# Notebook: a nanobody against a cyanobacterial phosphoribosyltransferase

The target is a putative uracil phosphoribosyltransferase from Prochlorococcus.

Target sequence: MSMTLRVVIPPHPLISHWLSILRIESTPPPIYAAGLAQIGKWLSYEAIRDWIPYKKEKIITKRGQTEGLLVDQAIPIYVLPNMPGGFELWQGARELIPNSTLCIGKIPNSIENTAGVILYWDQICTGKSLLANLKLVKEQGIQQVQIRVITAVASSQGLKDIGELFPELTIYAACIDPEITETNELVPGIGNPLERLNTRMTEQH

Starting nanobody: QVQLVETGGGLVQPGGSLRLSCTASGFTFGKGQMTWYRQAPGKQRELVAVISNSESYTNYTDSVRGRFTISRDNTKNMVYLQMNSLKPEDTAVYYCNVIFSPSWGQGTQVTVSS

This is the structural model for those sequences.
């Protein structure tokens, strides 16, 4: 018996706008990258609203003392983007979270078990690469409620498979697409990130 | 440092009710989500319920949905778990915790038995 995986799709017209830009076949690579960043920004804003730790402090203004609420920077927050698309999602959010540490490749083996972890996956197709990284985060003693996942688009099947193993997780998405192809690509999807971001390597494979 | 004290457990018959309370000290209002966990003998600790700092989000494990209600009083720095329609499988030690805290309390025993 476990909790049901929570998937949050904020009903914001700006998120829908940028998702549509990502879907348009002819969107140029710089605009595709900007669209990922916009989606990452607004999904991250929602993902941290009731999650990020903060504290009351007395602050000195030009007109006297008052109380303020500040993000508690003593609690570490690690960010792990997949490459290249998750990195572009993260770019839109990098200025929102004042105490985050960017992890490239994988989560370090020795992070604090009290840490927050944000995973940026531009697409959740089969969910296999995300699951592999979630297992590594779990091995650090990180509870699922300490994790946020940000994705532009996810498949129904990928979410089901993640939810079977990580039912206490919360995932923020711009959309859930109904199908994946036999080659594990989302339909209607947002395309192959290497091609859409104009890396010449995707064209040669 | 966060200190957590759970109270309100006890022995109750099936179908009965209990209200658990959690007092958190050293915890600043708005620090994050509060949770209730339980651990039955021979089992791993499982998450039971979660509530956000603003109370706008709650969630429950499937086995207690509709029977348990989590709530909080941020002015008293308290978290509650109202448990209705209790079943023998709800027997466990119940713990509260705040997200991102390494500390656990002693827990409170709930026993559901005829």

All structures and binding outcomes here come from a structure prediction model; none was measured.

## CDR2 and CDR3

The first step makes two edits to the binder, N53→Q in CDR2 and F100→E in CDR3 (binder residues are counted straight along the chain, not by an antibody scheme). The starting pose is too uncertain to say what either old residue touches. The predicted effect is negative, and the parent sequence stays as it was. The variant has no dependable pose either. Replacing a nonpolar ring with a negative charge at 100 may contribute, but the edits came together and cannot be separated.

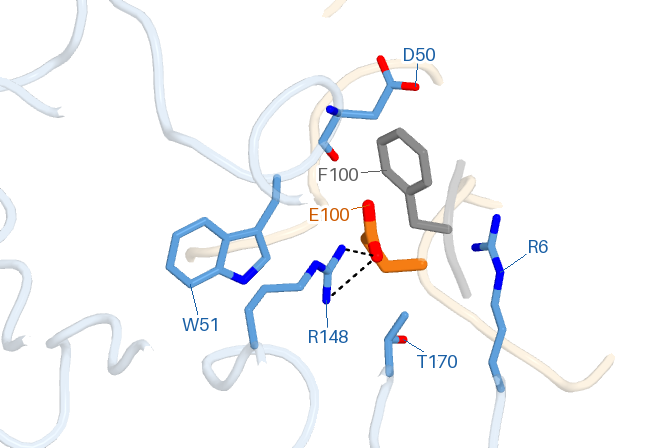
F100→E, with the old binder laid onto the new pose, near target residues D50, W51 and R148; the old side chain is gray, the new one orange and the target blue. Dashes in these pictures mark polar contacts in a single prediction; the text counts only contacts that most of the models share.

The next step pairs N59→S, late in CDR2, with I99→P in CDR3. Again the parent sequence offers no reliable contacts for either residue. The pair is predicted to bind more weakly and is not kept. With no trustworthy pose before or after, the contacts cannot explain why.

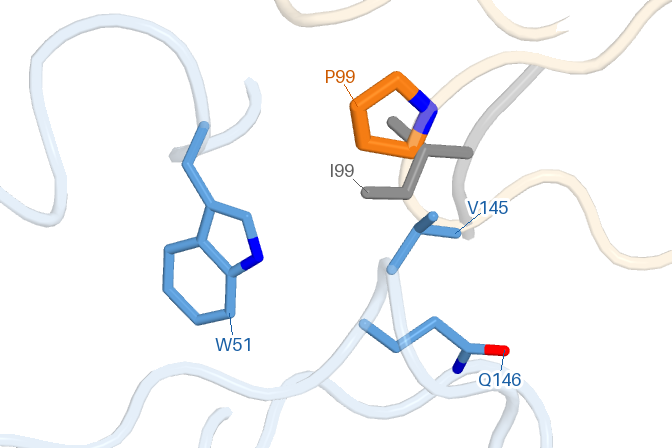
I99→P, with target residues W51, V145 and Q146.

## CDR1, and CDR2 beside D50

A single edit follows in CDR1: K31→L, which swaps a long, positively charged side chain for a nonpolar one. What K31 touches is unclear in the parent sequence. Predicted affinity rises, and L31 is carried forward. The new leucine still makes no steady contact with the target, so the contacts leave the gain unexplained.

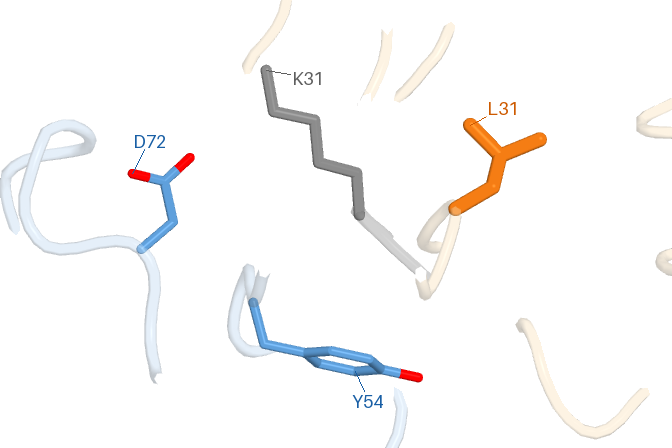
K31→L, with target residues Y54 and D72.

S52→N is tried alone in CDR2, where S52 lies against the target's D50. The predicted effect is neutral, and S52 stays. N52 keeps the packing on D50 and adds a hydrogen bond to it, a reminder that an extra polar contact need not improve the predicted outcome.

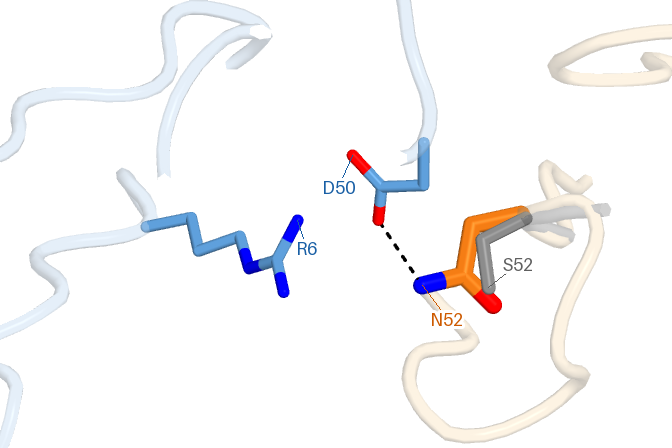
S52→N, with target residues R6 and D50.

## CDR1 along the Y54–K56 strand

Three edits come together: T28→I and G32→A in CDR1, and F100→L in CDR3. In the parent sequence T28 only grazes the target's K55 and K56, and G32 has no lasting contact. F100 is far busier, lying against W51, P53, I75, A115, G116 and Q146. The triple edit is predicted to bind much more weakly and is dropped. The pose becomes unreliable, and nothing here shows which edit is responsible.

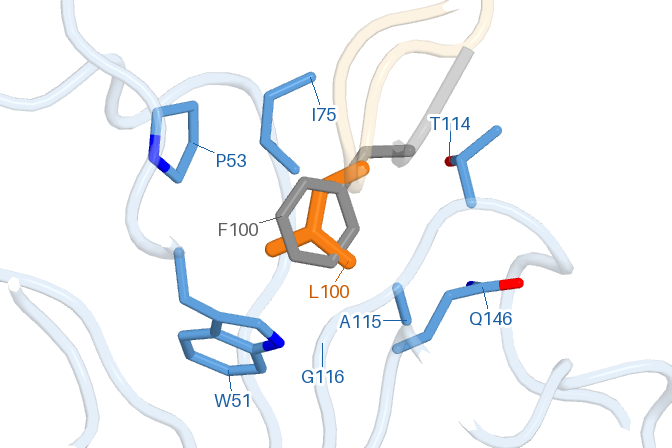
F100→L, with target residues W51, P53, I75, A115, G116 and Q146.

The next step combines T28→S and F29→L in CDR1 with Y57→F in CDR2. T28 and F29 make only slight contact with the strand, T28 at K55 and K56 and F29 at Y54 as well, while Y57 lies against R6. Predicted affinity is essentially unchanged, so the parent sequence stands. S28's side chain now hydrogen-bonds to the backbone of Y54, L29 grazes only K56, and F57 still covers R6. That last contact evidently does not need tyrosine's hydroxyl.

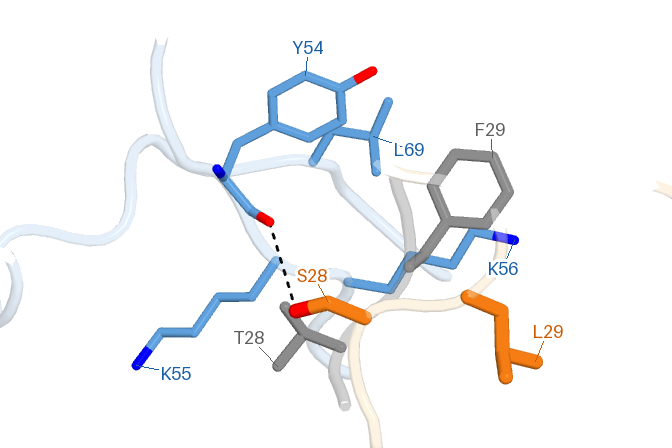
T28→S and F29→L, with target residues Y54, K55, K56 and L69.

T28→V and L31→F then enlarge the nonpolar surface of CDR1. T28 still has its light touch on K55 and K56, and L31 has no steady partner. The pair is predicted to bind more weakly, and neither edit is kept. The variant gives no dependable pose, so the cause stays open.

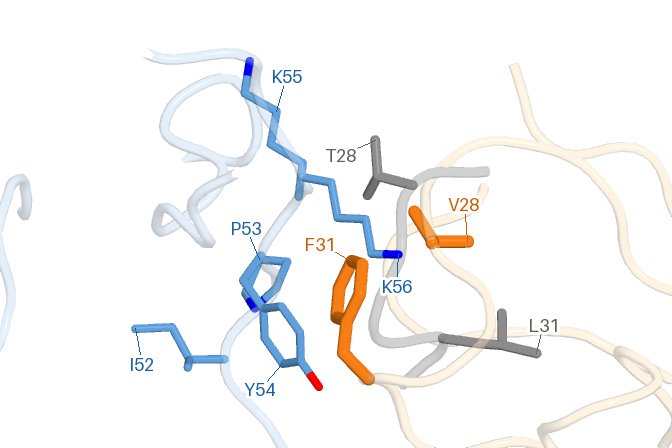
T28→V and L31→F, with the variant laid onto the earlier design's pose, near target residues P53, Y54, K55 and K56.

## The CDR3 tip and CDR1 beside D50

Three CDR3 edits are made at once: I99→P, F100→L and P102→S. I99 lies against V145 and Q146, F100 against the broad surface from W51 to Q146 described above, and P102 against T114. Predicted affinity rises, and all three edits join the parent sequence. P99 now packs on W51, L100 keeps most of F100's contacts but not A115, and S102 only grazes T114. Elsewhere, Q33 in CDR1 gains a backbone-to-backbone hydrogen bond with D50, packing on D50 and a hydrogen bond to R148, while S52 loses its contact with D50. The new Q33 contacts may help explain the gain, though the three edits cannot be ranked.

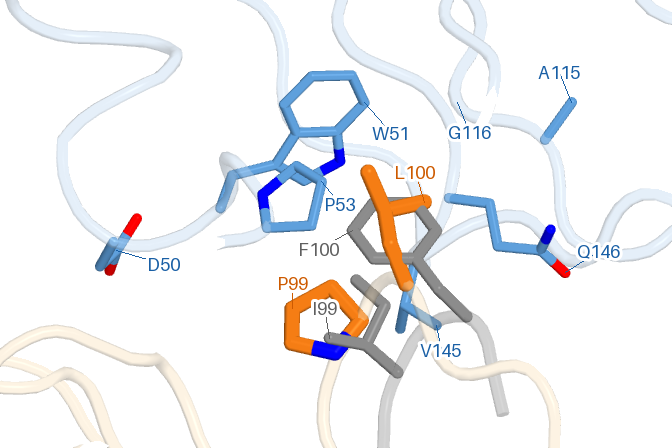
I99→P and F100→L, with target residues W51, P53, G116, V145 and Q146.

T28→V returns, this time with Q33→M. T28 brushes Y54 and K56; Q33 holds the D50 and R148 contacts just described. The pair is predicted to bind more tightly and is carried forward. V28 now packs on K56 and L69, and M33 keeps both the backbone bond and the packing at D50 but gives up the hydrogen bond to R148. A nonpolar valine beside L69 is a plausible source of the gain, though the step does not isolate it.

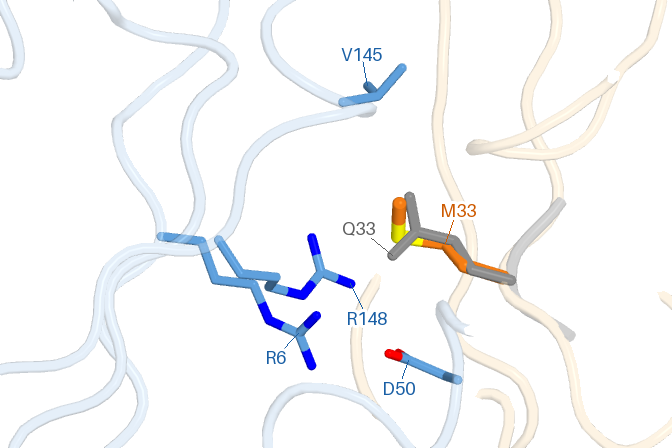
Q33→M, with target residues R6, D50, V145 and R148.

S101→G is a lone edit in CDR3, where S101 barely meets T114. The predicted effect is positive, and G101 is kept. The binder's backbone now forms a hydrogen bond with the backbone of T114. Glycine, having no side chain, probably lets the loop settle into this contact more easily.

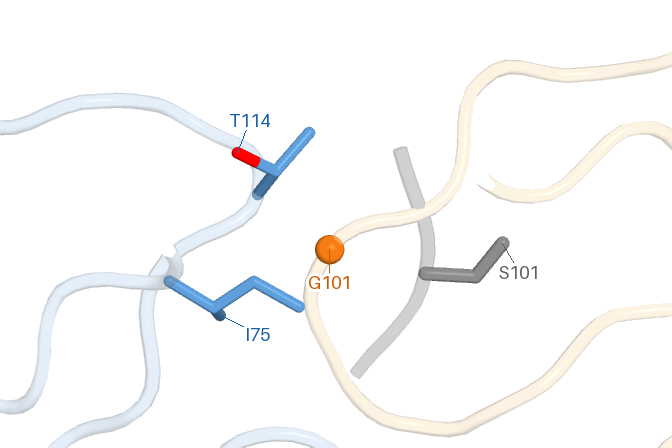
S101→G, with target residues I75 and T114.

## CDR1 and CDR3 around W51

This step joins F27→I and M33→Y in CDR1 with P99→S in CDR3. F27 packs on P53, M33 on D50 with its backbone bond, and P99 on W51. Predicted affinity falls sharply, and the parent sequence is unchanged. No reliable pose remains. Three contacting residues changed at once, so the loss cannot be assigned to any one.

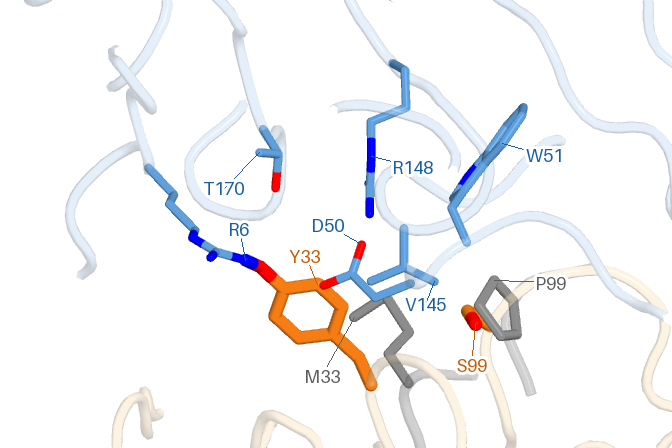
M33→Y and P99→S, with target residues D50, W51, V145 and R148.

L31→F and G32→A are neighbors in CDR1. L31 now packs on Y54, and G32 lightly touches D50. Together they are predicted to bind much more weakly, and both are set aside. The pose is lost, so there are no new contacts from which to read a cause.

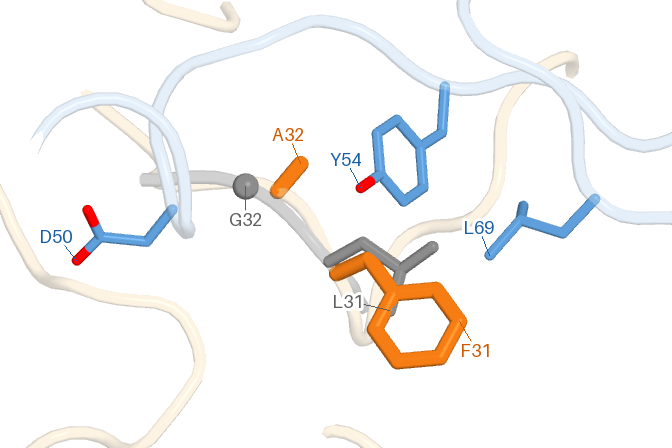
L31→F and G32→A, with target residues D50, Y54 and L69.

In CDR3, L100→W and S102→D are tried together. L100 packs on W51, P53, G116 and Q146, while S102 grazes T114. The predicted effect is strongly negative, and neither edit is kept. The variant has no dependable pose. Tryptophan's bulk may not fit where leucine does, but the new charge at 102 could equally be at fault.

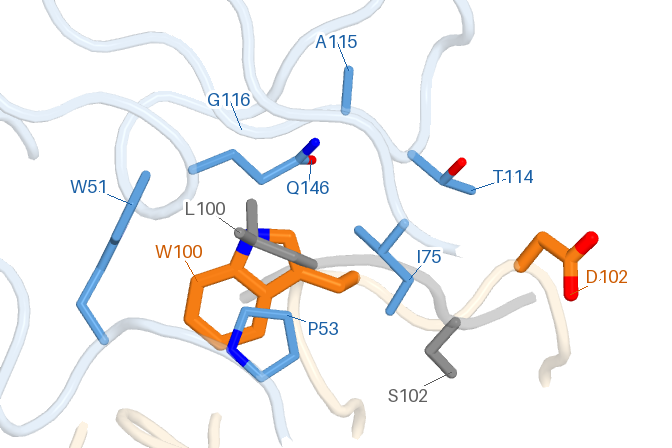
L100→W and S102→D, with target residues W51, P53, T114, G116 and Q146.

## CDR1 together with CDR2

L31→F and G32→A come back, now joined by S54→D in CDR2. L31 packs on Y54, G32 lightly touches D50, and S54 has no steady contact. This time the design is predicted to bind more tightly, and all three edits are carried forward. F31 reaches both Y54 and L69, A32 still only touches D50, and V28 gains a backbone-to-backbone hydrogen bond with Y54 and packing on Y54 and K55. D54 lightly meets R49, an opposite charge. Since the CDR1 pair failed without it, D54 appears to matter in this setting, though it was never tried alone.

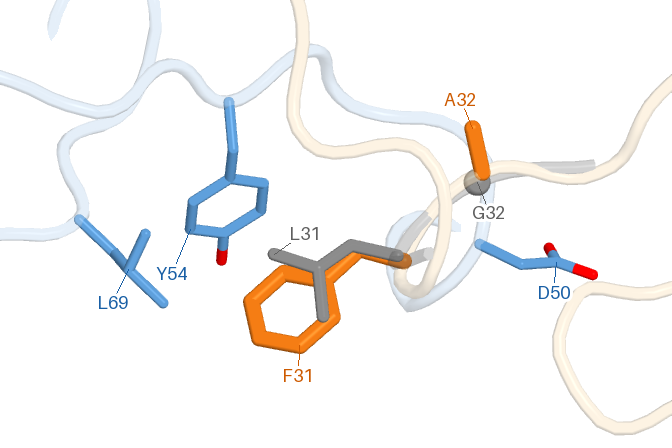
L31→F and G32→A, with target residues D50, Y54 and L69.

G30→S in CDR1 and E55→G in CDR2 are edited together; neither old residue has a steady contact. Predicted affinity barely moves, and the parent sequence is retained. S30 and G55 make no lasting contact either, which fits the flat outcome.

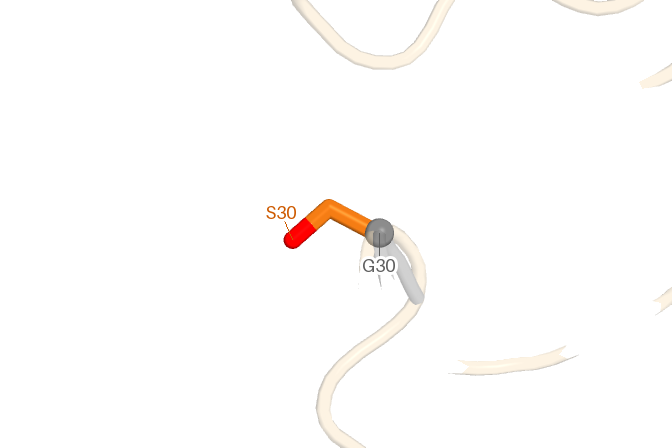
G30→S, where no target residue is close enough to be drawn.

The best design is therefore the one with F31, A32 and D54. It is predicted to bind far more tightly than the starting nanobody, with a confident pose.

Final nanobody: QVQLVETGGGLVQPGGSLRLSCTASGFVFGFAMMTWYRQAPGKQRELVAVISNDESYTNYTDSVRGRFTISRDNTKNMVYLQMNSLKPEDTAVYYCNVPLGSSWGQGTQVTVSS

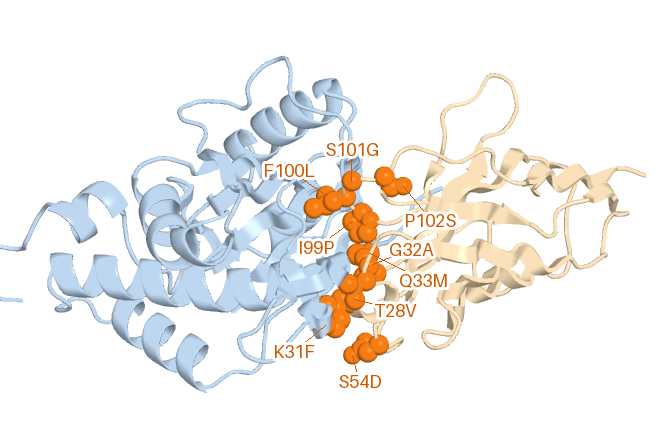
The whole final complex, with the target in pale blue, the binder in pale orange and the side chains that differ from the start as orange spheres.

## What this target wants from a binder

The predictions favor a nonpolar CDR1 along the target's Y54–L69 surface. Valine serves at 28, but only in some combinations. At 31, leucine alone improves on lysine, while phenylalanine succeeds only alongside D54. Methionine at 33 keeps the D50 contacts without needing the bond to R148.

In CDR3, the modelled interface centers on P99 against W51 and L100 among W51, P53, G116 and Q146. Leucine at 100 also failed in one earlier combination, so its value depends on context. Glycine at 101 has the clearest support, having been tested alone. Glutamate or tryptophan at 100, and aspartate at 102, are best avoided for now, although each was tested only alongside another edit.

In CDR2, N53 hydrogen-bonds to R49 and packs on D50, Y57 covers R6, and N59 packs on M3 and bonds to the backbone of T4. These polar and aromatic side chains are worth keeping, though phenylalanine seems tolerated at 57. A negative charge at 54 suits nearby R49. Positions 30 and 55 appear to offer little. Above all, an edit that fails in one background may deserve another try once its neighbors change.